This talk follows a nanobody, a single-domain antibody fragment, as its residues were changed to suit one target: a DUF493 family protein from Victivallis. Everything here, structures and outcomes alike, was computed; nothing was measured at the bench, so whether any of these designs truly binds is unknown.

The target's sequence: MAKQIDPQKQELRFPVDWEFRVIVETAKAEAARPALAAVLEKYEQPPLLHNGLNSSSGRYQTFKAPATLISREMMEALAADLAAVEGVKFVL

The starting nanobody: DVQLVESGGGLVQPGGSLRLSCAASESFFSRYAMAWYRQGPGEQRELVAVITSKGETAYADSVKGRFTISRDNAKNMVYLLMSNLRPEDTAVYYCNRFPTDPWGQGTQVTVSS

In silico complex, binder last:
Amino acid sequence: MAKQIDPQKQELRFPVDWEFRVIVETAKAEAARPALAAVLEKYEQPPLLHNGLNSSSGRYQTFKAPATLISREMMEALAADLAAVEGVKFVL
Amino acid sequence: DVQLVESGGGLVQPGGSLRLSCAASESFFSRYAMAWYRQGPGEQRELVAVITSKGETAYADSVKGRFTISRDNAKNMVYLLMSNLRPEDTAVYYCNRFPTDPWGQGTQVTVSS
């Protein structure tokens, strides 16, 4: 189970404003959106997702999920909960 | 629409203290972490302190031990107590829950002898 830490990451210092990129199978994106929003609300983030770019084939859709992270533990827990939503392929 | 108002800024000498206030609408405030940001002259806005709805806090390294964030959930207020102020703390201070939400006008803090 890969951690959802962006491999381009800088050494993060907390607190930090972050934007997760959540890559979802297009066929599951409609159901995934409210589930992802509920995860954000669990961590006291506004349950607002922004559309990102779709893959060129159309098989994947990106949601942008902004969060203000107070610790690495919160970042990892939030990323893991986002990744657990059905249809999610990656959280970056 | 979200409304928030920062206040309490002013001119203070190095080593001094100020207490900033942020009044926010309930829909903006009540279920969210709230944060203070600041923007110094010619600088990008930076995150200073965060407080969760249950009172857990985190601080930027530059202000740890000098600043205290607090909140009053019944009044939808967030506060920033700033102690041992330094000239580099000079900035416009803003509160917000999320940096992509609309920003208020902020409150100016100037630390100068």

Residues are numbered sequentially along each chain, not by an antibody scheme. The nanobody sat on a surface built from the target's loop residues R13 to P15 and E44 to L48, with strand residues such as D17 and T68 alongside. In the binder's first loop, CDR1, R31 formed a salt bridge with the target's E41, Y32 lay against Q45, P46 and P47, and the backbone of A33 hydrogen-bonded to E44. In CDR2, S53 also hydrogen-bonded to E44, while V50 and A58 rested on P15 and I70. In CDR3, R97 and F98 covered P46, with F98 reaching P66 and A67, and P99 touched D17. The framework helped too: Y37 hydrogen-bonded to D17, L47 met P15 and V16, and D61 paired with R13.

Each step below was compared with the current lead, the best design so far. At each heading, pause and guess before reading on.

## Step 1: P99R

The swap P99R, in CDR3, is predicted to improve binding, and it became the current lead. P99 had only rested against the target's D17. R99 kept that contact and added a salt bridge, while the neighboring F98 also came to touch D17. The likely reason is charge: a positive side chain now faced a negative one, where proline had none to offer.

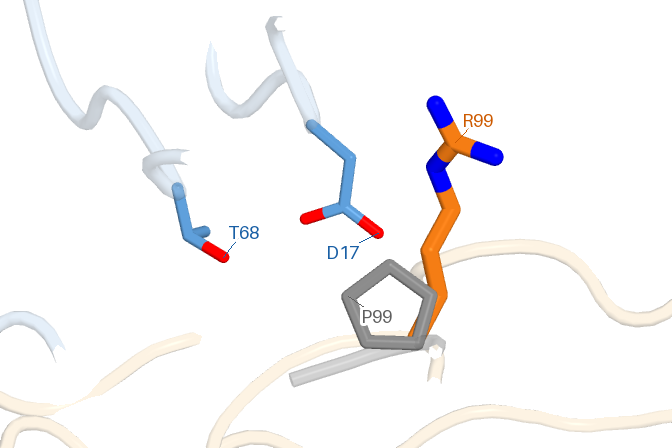
P99R at the target's D17 and T68, with the old side chain in gray, the new one in orange and the target's residues in blue. Only one of the repeated predictions is pictured each time, with dashes for its possible hydrogen bonds; some don't hold up in repeat predictions, and the text doesn't count them.

## Step 2: S53A + A58G

The paired CDR2 swaps S53A + A58G are predicted to impair binding, so the lead stayed put. S53 had hydrogen-bonded to E44 through both backbone and side chain; A53 kept only the backbone bond, having no polar group to replace the other. A58 had lain against P15 and I70, whereas G58 just grazed P15. Both losses may have mattered, and the pair cannot tell us how much each did.

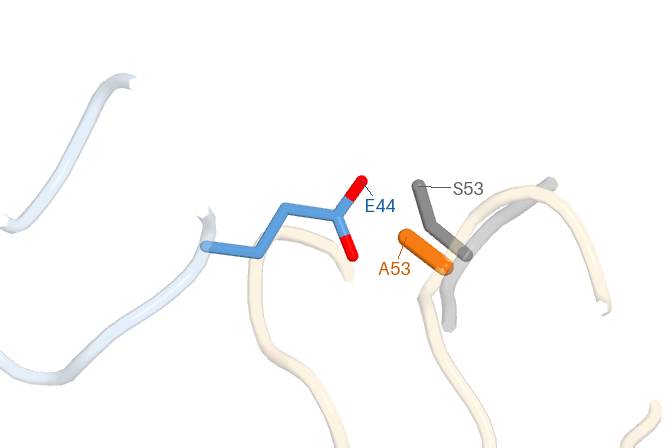
S53A beside the target's E44.

## Step 3: T52G

T52G, also in CDR2, is predicted to impair binding badly, and it was not kept. T52 made only light contact with E44 and I70, yet with G52 the model could not place the complex with any confidence. Those faint contacts don't explain so large a drop. Glycine's extra backbone freedom may have unsettled the loop, but that is an inference.

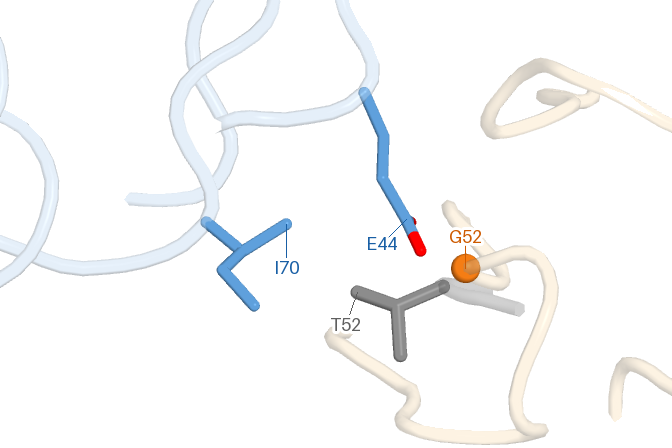
T52G near the target's E44 and I70.

## Step 4: T52N + A58V

With T52N + A58V, binding is again predicted to be strongly impaired; the lead was unchanged. T52 had been a light neighbor of E44 and I70, and A58 a close one of P15 and I70. No trustworthy placement emerged for the double variant, so there are no new contacts to read. Both new side chains are larger than the old ones, and crowding is possible, but the swaps came together and neither can be blamed alone.

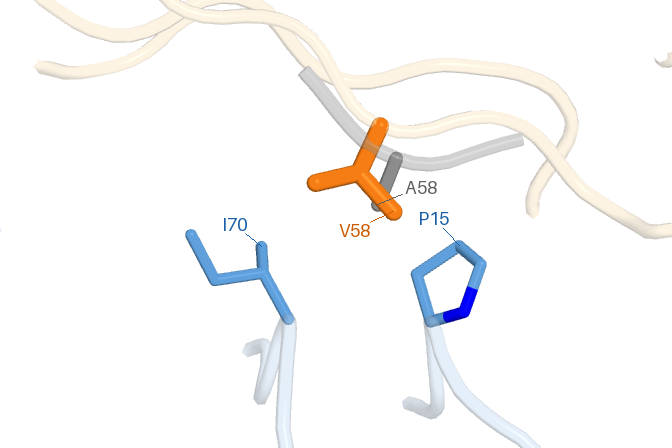
A58V near the target's P15 and I70.

## Step 5: A58P

A58P, this time on its own, is predicted to impair binding severely, and A58 stayed in the lead. The alanine had sat against P15 and I70; with proline there, the model found no reliable pose. Proline is greasy enough for such neighbors, so the trouble may lie in its rigid ring, which restricts the backbone.

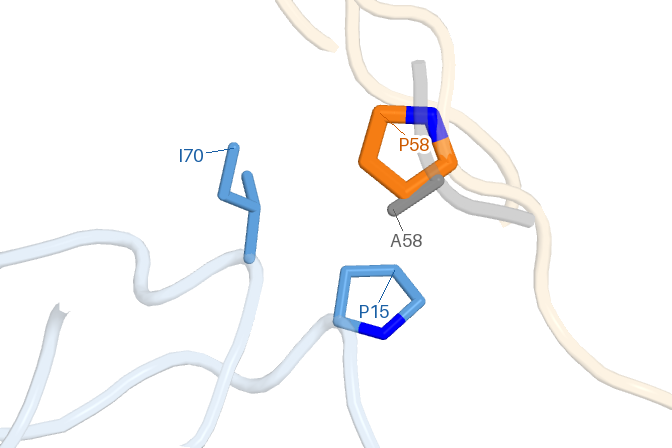
A58P near the target's P15 and I70.

## Step 6: Y32I

In CDR1, Y32I is predicted to impair binding by a wide margin, so Y32 remained. The tyrosine had hydrogen-bonded to E41 and covered Q45, P46 and P47. I32 did little more than brush E44. Losses spread further: A33's backbone bond to E44 went, as did F98's contacts with D17 and A67. Isoleucine is greasy but has neither an aromatic ring nor a hydroxyl, which probably left this polar and proline-rich patch poorly served.

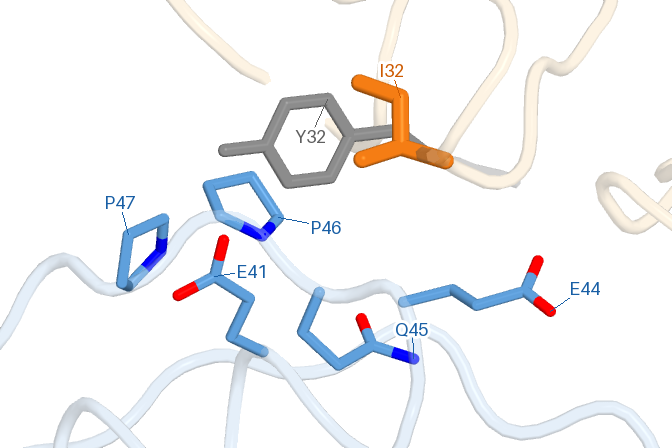
Y32I among the target's E41, E44, Q45, P46 and P47.

## Step 7: A33K + S53R

The swaps A33K + S53R, one in CDR1 and one in CDR2, are predicted to improve binding, and together they formed the new current lead. A33 had offered E44 a backbone hydrogen bond. K33 kept it, lay along E44, Q45 and T68, and hydrogen-bonded to T68. S53 gave up its side-chain hydrogen bond to E44, but R53 kept the backbone bond and rested on that residue. Two positive side chains near the negative E44 make a plausible explanation, though the credit has to be shared.

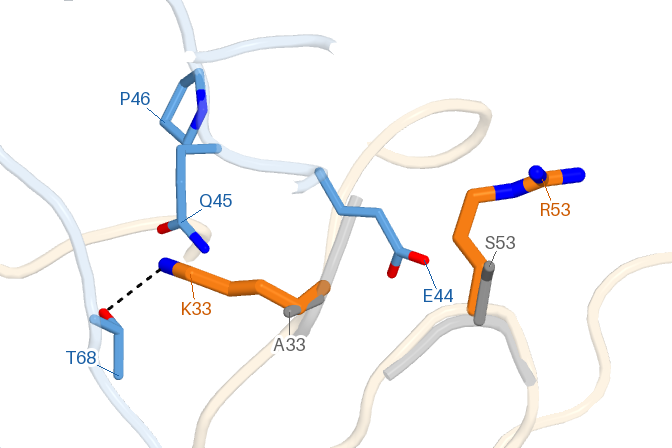
A33K and S53R around the target's E44, Q45, P46 and T68.

## Step 8: R53N

R53N is predicted to impair binding relative to this new lead, so R53 was retained. Oddly, N53 held the same kinds of contact with E44 that R53 had made, and K33 and F98 even gained some. What disappeared was Y32's contact with Q45, P46 and P47. The drop may therefore have come through that neighbor rather than at position 53 itself.

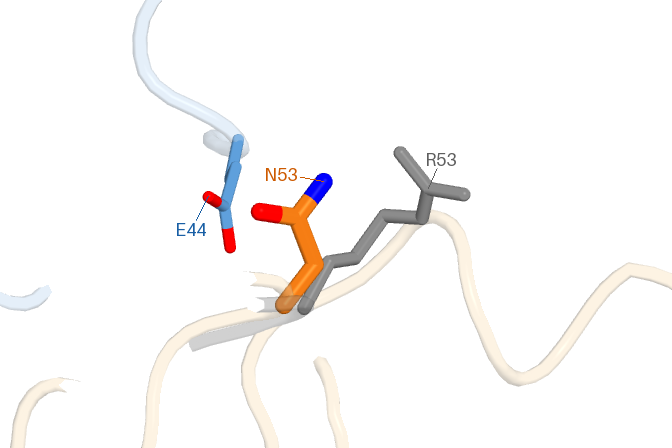
R53N beside the target's E44.

## Step 9: R31N + R97K

R31N + R97K, a CDR1 swap with a CDR3 swap, is predicted to impair binding heavily; neither was carried forward. In the lead, R31 only skimmed E44 and R97 lay on P46. Neither N31 nor K97 held a lasting contact, and Y32 again came away from Q45, P46 and P47. Lysine kept the positive charge at position 97, so charge alone was evidently not enough to preserve that contact. The two effects cannot be separated.

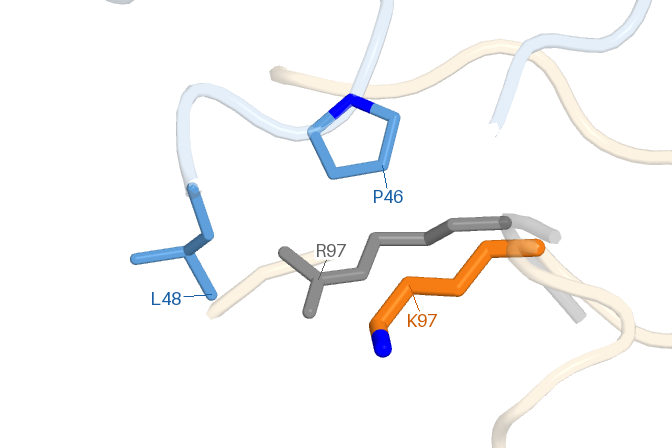
R97K near the target's P46 and L48.

## Step 10: Y32V + A58W

Y32V + A58W is predicted to impair binding drastically, and the lead stood. Y32 had covered E44, Q45, P46 and P47, while A58 sat on P15 and I70. The model offered no dependable pose for the pair. Valine is much smaller than tyrosine and tryptophan far bulkier than alanine, so one site may have been left underfilled and the other overfilled; which mattered more stays open.

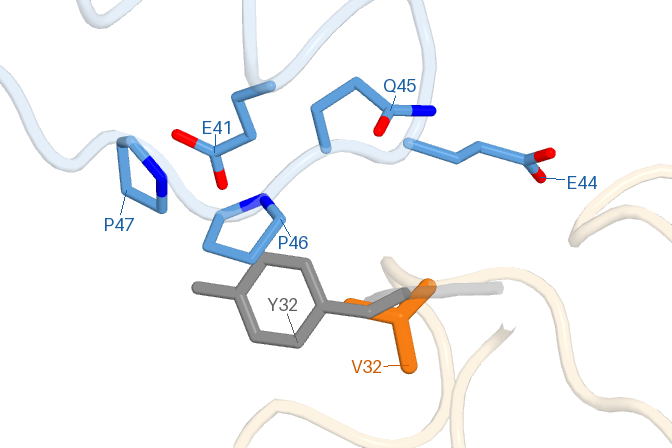
Y32V among the target's E41, E44, Q45, P46 and P47.

## Step 11: Y32V + R97M

Here Y32V returned with a different partner, R97M, and the combination is predicted to impair binding, if less drastically than the previous one. The lead was kept. V32 only grazed E44, Q45 and P46. M97, by contrast, stayed on P46 and added L48, a sensible match of greasy side chains. That gain did not make up for the losses, which also included V50's contact with I70 and R53's with E44.

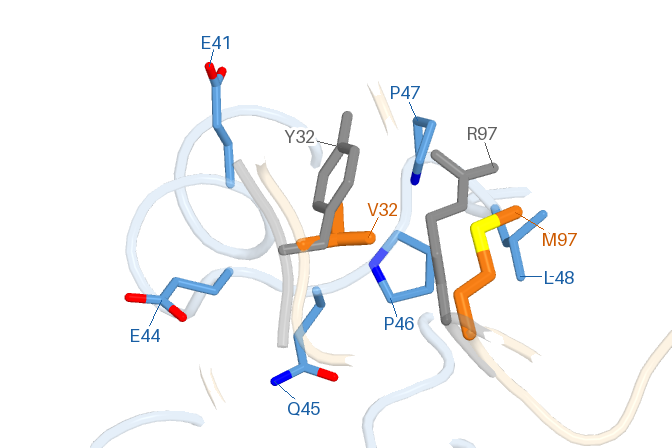
Y32V and R97M near the target's E41, E44, Q45, P46, P47 and L48.

## Step 12: Y32L + R53E

The pair Y32L + R53E is predicted to impair binding very strongly, so both original residues stayed. Y32's broad contact and R53's hold on E44 gave way to a complex the model could not place reliably. E53 would have put a negative charge near the negative E44, a likely source of repulsion, but L32 came with it and the blame can't be divided here.

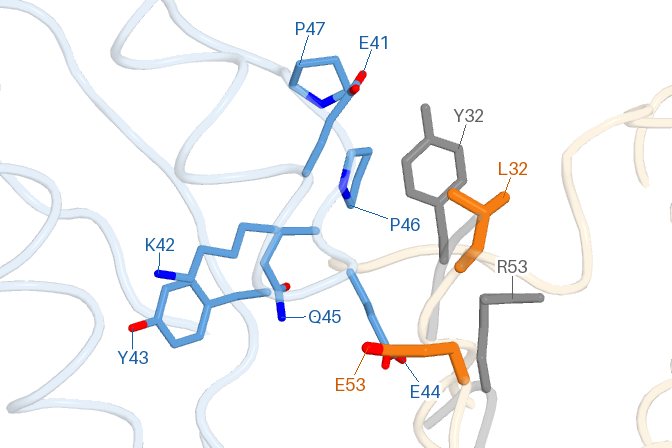
Y32L and R53E, laid onto the earlier design's pose, near the target's E41 through P47.

## Step 13: Y32F

Y32F, the gentlest change yet at this position, is still predicted to impair binding, and Y32 stayed. Phenylalanine keeps the aromatic ring and loses only the hydroxyl. Even so, F32 hardly met E44, K33 lost Q45, and F98 exchanged L48 for P46. An aromatic ring alone was apparently not sufficient; the missing polar group probably mattered.

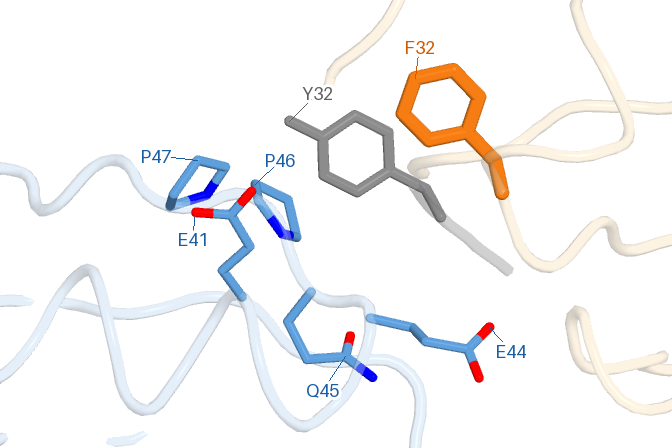
Y32F among the target's E41, E44, Q45, P46 and P47.

## Step 14: T52S + R53N

T52S + R53N is predicted to impair binding severely, and the lead did not move. S52 lost T52's light touch on I70, while N53 kept its contacts with E44. Y32 again lost Q45, P46 and P47. The earlier step with R53N alone showed the same changes around it but a milder predicted loss, which suggests T52S added harm of its own. Serine lacks threonine's methyl group, and that small greasy piece may count near I70.

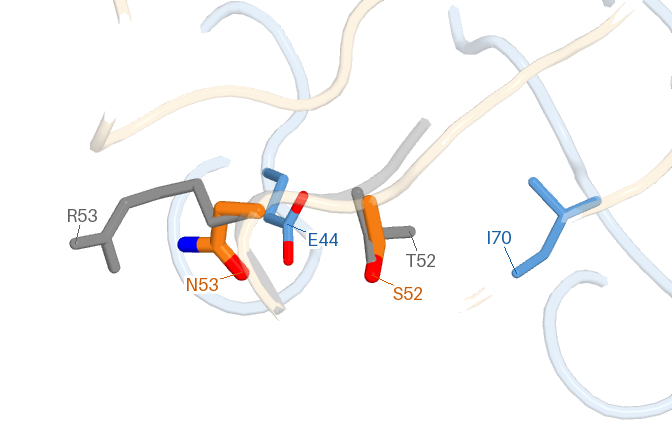
T52S and R53N near the target's E44 and I70.

## Step 15: Y32L

Y32L, now without a partner, is predicted to impair binding greatly; Y32 stayed once more. L32 kept no lasting contact with the target, R53 lost its packing on E44, and F98 lost L48. Like isoleucine, leucine is greasy but lacks both ring and hydroxyl, so this swap was enough to do serious predicted damage unaided.

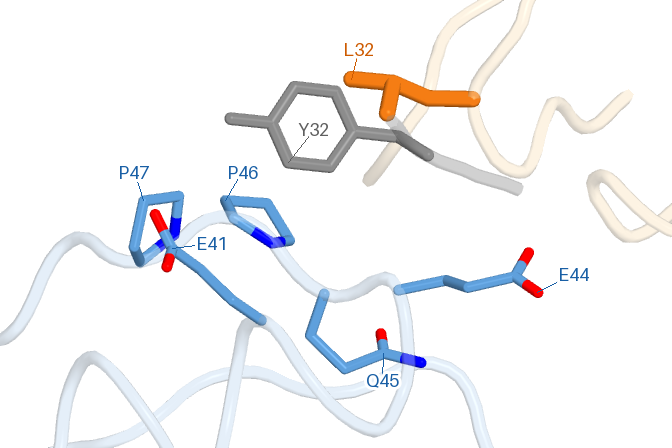
Y32L among the target's E41, E44, Q45, P46 and P47.

## Step 16: D101G

D101G, toward the end of CDR3, is predicted to leave binding about the same, and the lead was not replaced. Neither D101 nor G101 held a lasting contact with the target. Nearby, R99 gained a backbone hydrogen bond to D17 while F98 lost L48. With no direct role at the interface, a near-neutral result is unsurprising.

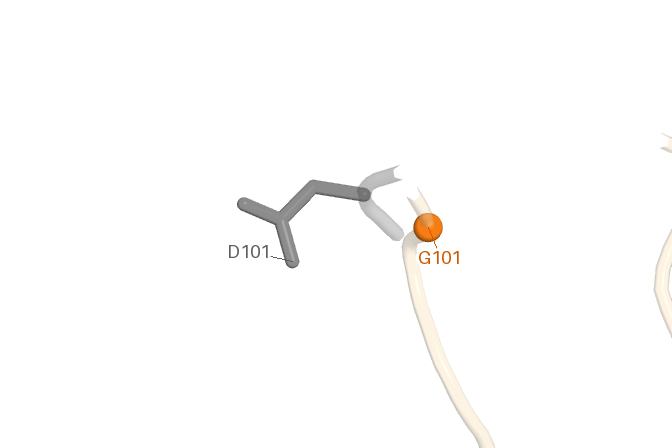
D101G, with no target residue close enough to be drawn.

## Step 17: R53T

R53T is predicted to improve binding, and it became the current lead. R53 had packed on E44 and used its backbone to hydrogen-bond there. T53 kept both features and added a side-chain hydrogen bond to E44. Y32 also regained a hydrogen bond to E41, although F98 lost L48. A short side chain with a hydroxyl seems to suit this spot, perhaps better than a long charged one.

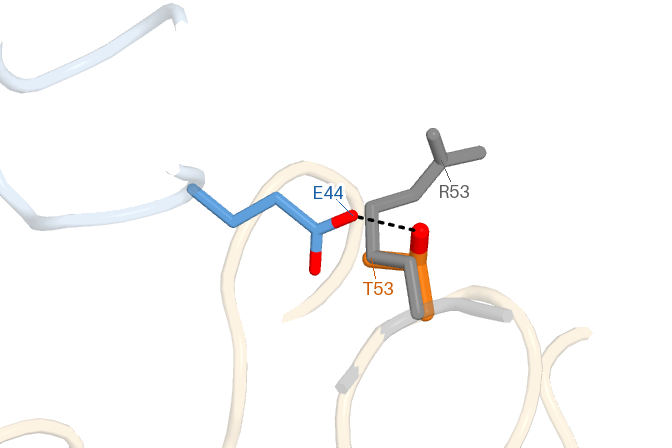
R53T beside the target's E44.

## Step 18: R97I

R97I is predicted to impair binding, so R97 stayed in the lead. Both the arginine and the isoleucine rested on P46, and no other contact changed, so the contacts don't explain the drop. The loss of positive charge is one possible factor, but nothing in the pose confirms it.

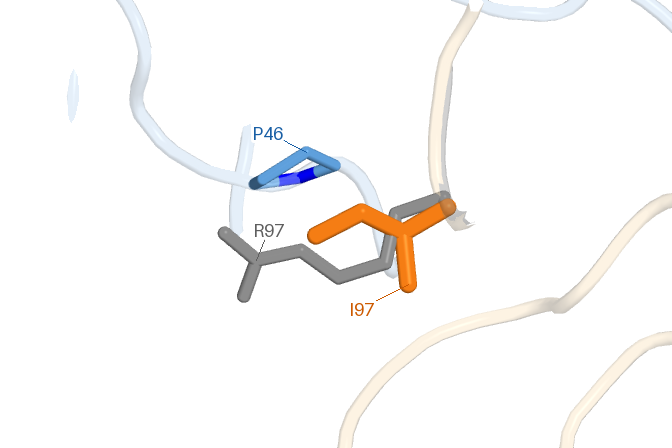
R97I beside the target's P46.

## Where the design ended up

The overall best was the lead from the R53T step. It carried P99R, A33K and, at position 53, threonine in place of the original serine. Its binding is predicted to be far better than the starting design's, with an interface modelled confidently.

The final sequence: DVQLVESGGGLVQPGGSLRLSCAASESFFSRYKMAWYRQGPGEQRELVAVITTKGETAYADSVKGRFTISRDNAKNMVYLLMSNLRPEDTAVYYCNRFRTDPWGQGTQVTVSS

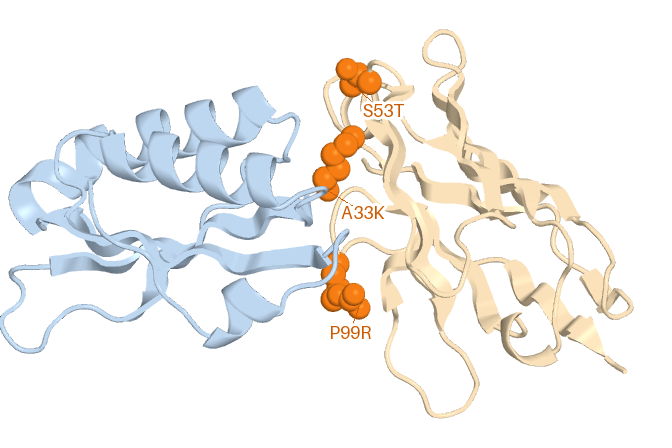
The whole final complex, with the target in pale blue, the binder in pale orange and the side chains that differ from the start as orange spheres.

## What this target wants from a binder

The predictions favor a binder that meets the target's acidic residues with polar or positive groups and covers its prolines with well-fitted side chains.

Position 32 gave the clearest lesson: keep tyrosine. Isoleucine, leucine and phenylalanine each did worse alone, so neither grease nor an aromatic ring suffices beside E41, E44 and the prolines. Valine also failed, though only in company.

At position 99, arginine is favored for its salt bridge with D17. At position 53, facing E44, threonine did best. Arginine arrived in a successful pair, asparagine was worse than arginine, and alanine and glutamate appeared only in losing pairs. K33 looks useful, reaching E44, Q45 and T68, but it was never tested apart from S53R.

Keep position 58 small: alanine suits P15 and I70. Proline alone was badly disfavored, while glycine, valine and tryptophan lost only alongside other swaps. Keep threonine at 52, since glycine alone was very costly and serine appeared to deepen a loss. Keep arginine at 97 as well, although its advantage over isoleucine remains unexplained. Position 101 seems tolerant, at least of glycine.

Y37, L47, V50 and D61 held contacts throughout the final interface but were never varied, so their importance is a reasonable expectation, not a tested one. R31, which pairs with E41, was changed only alongside R97, and its own share is still unknown.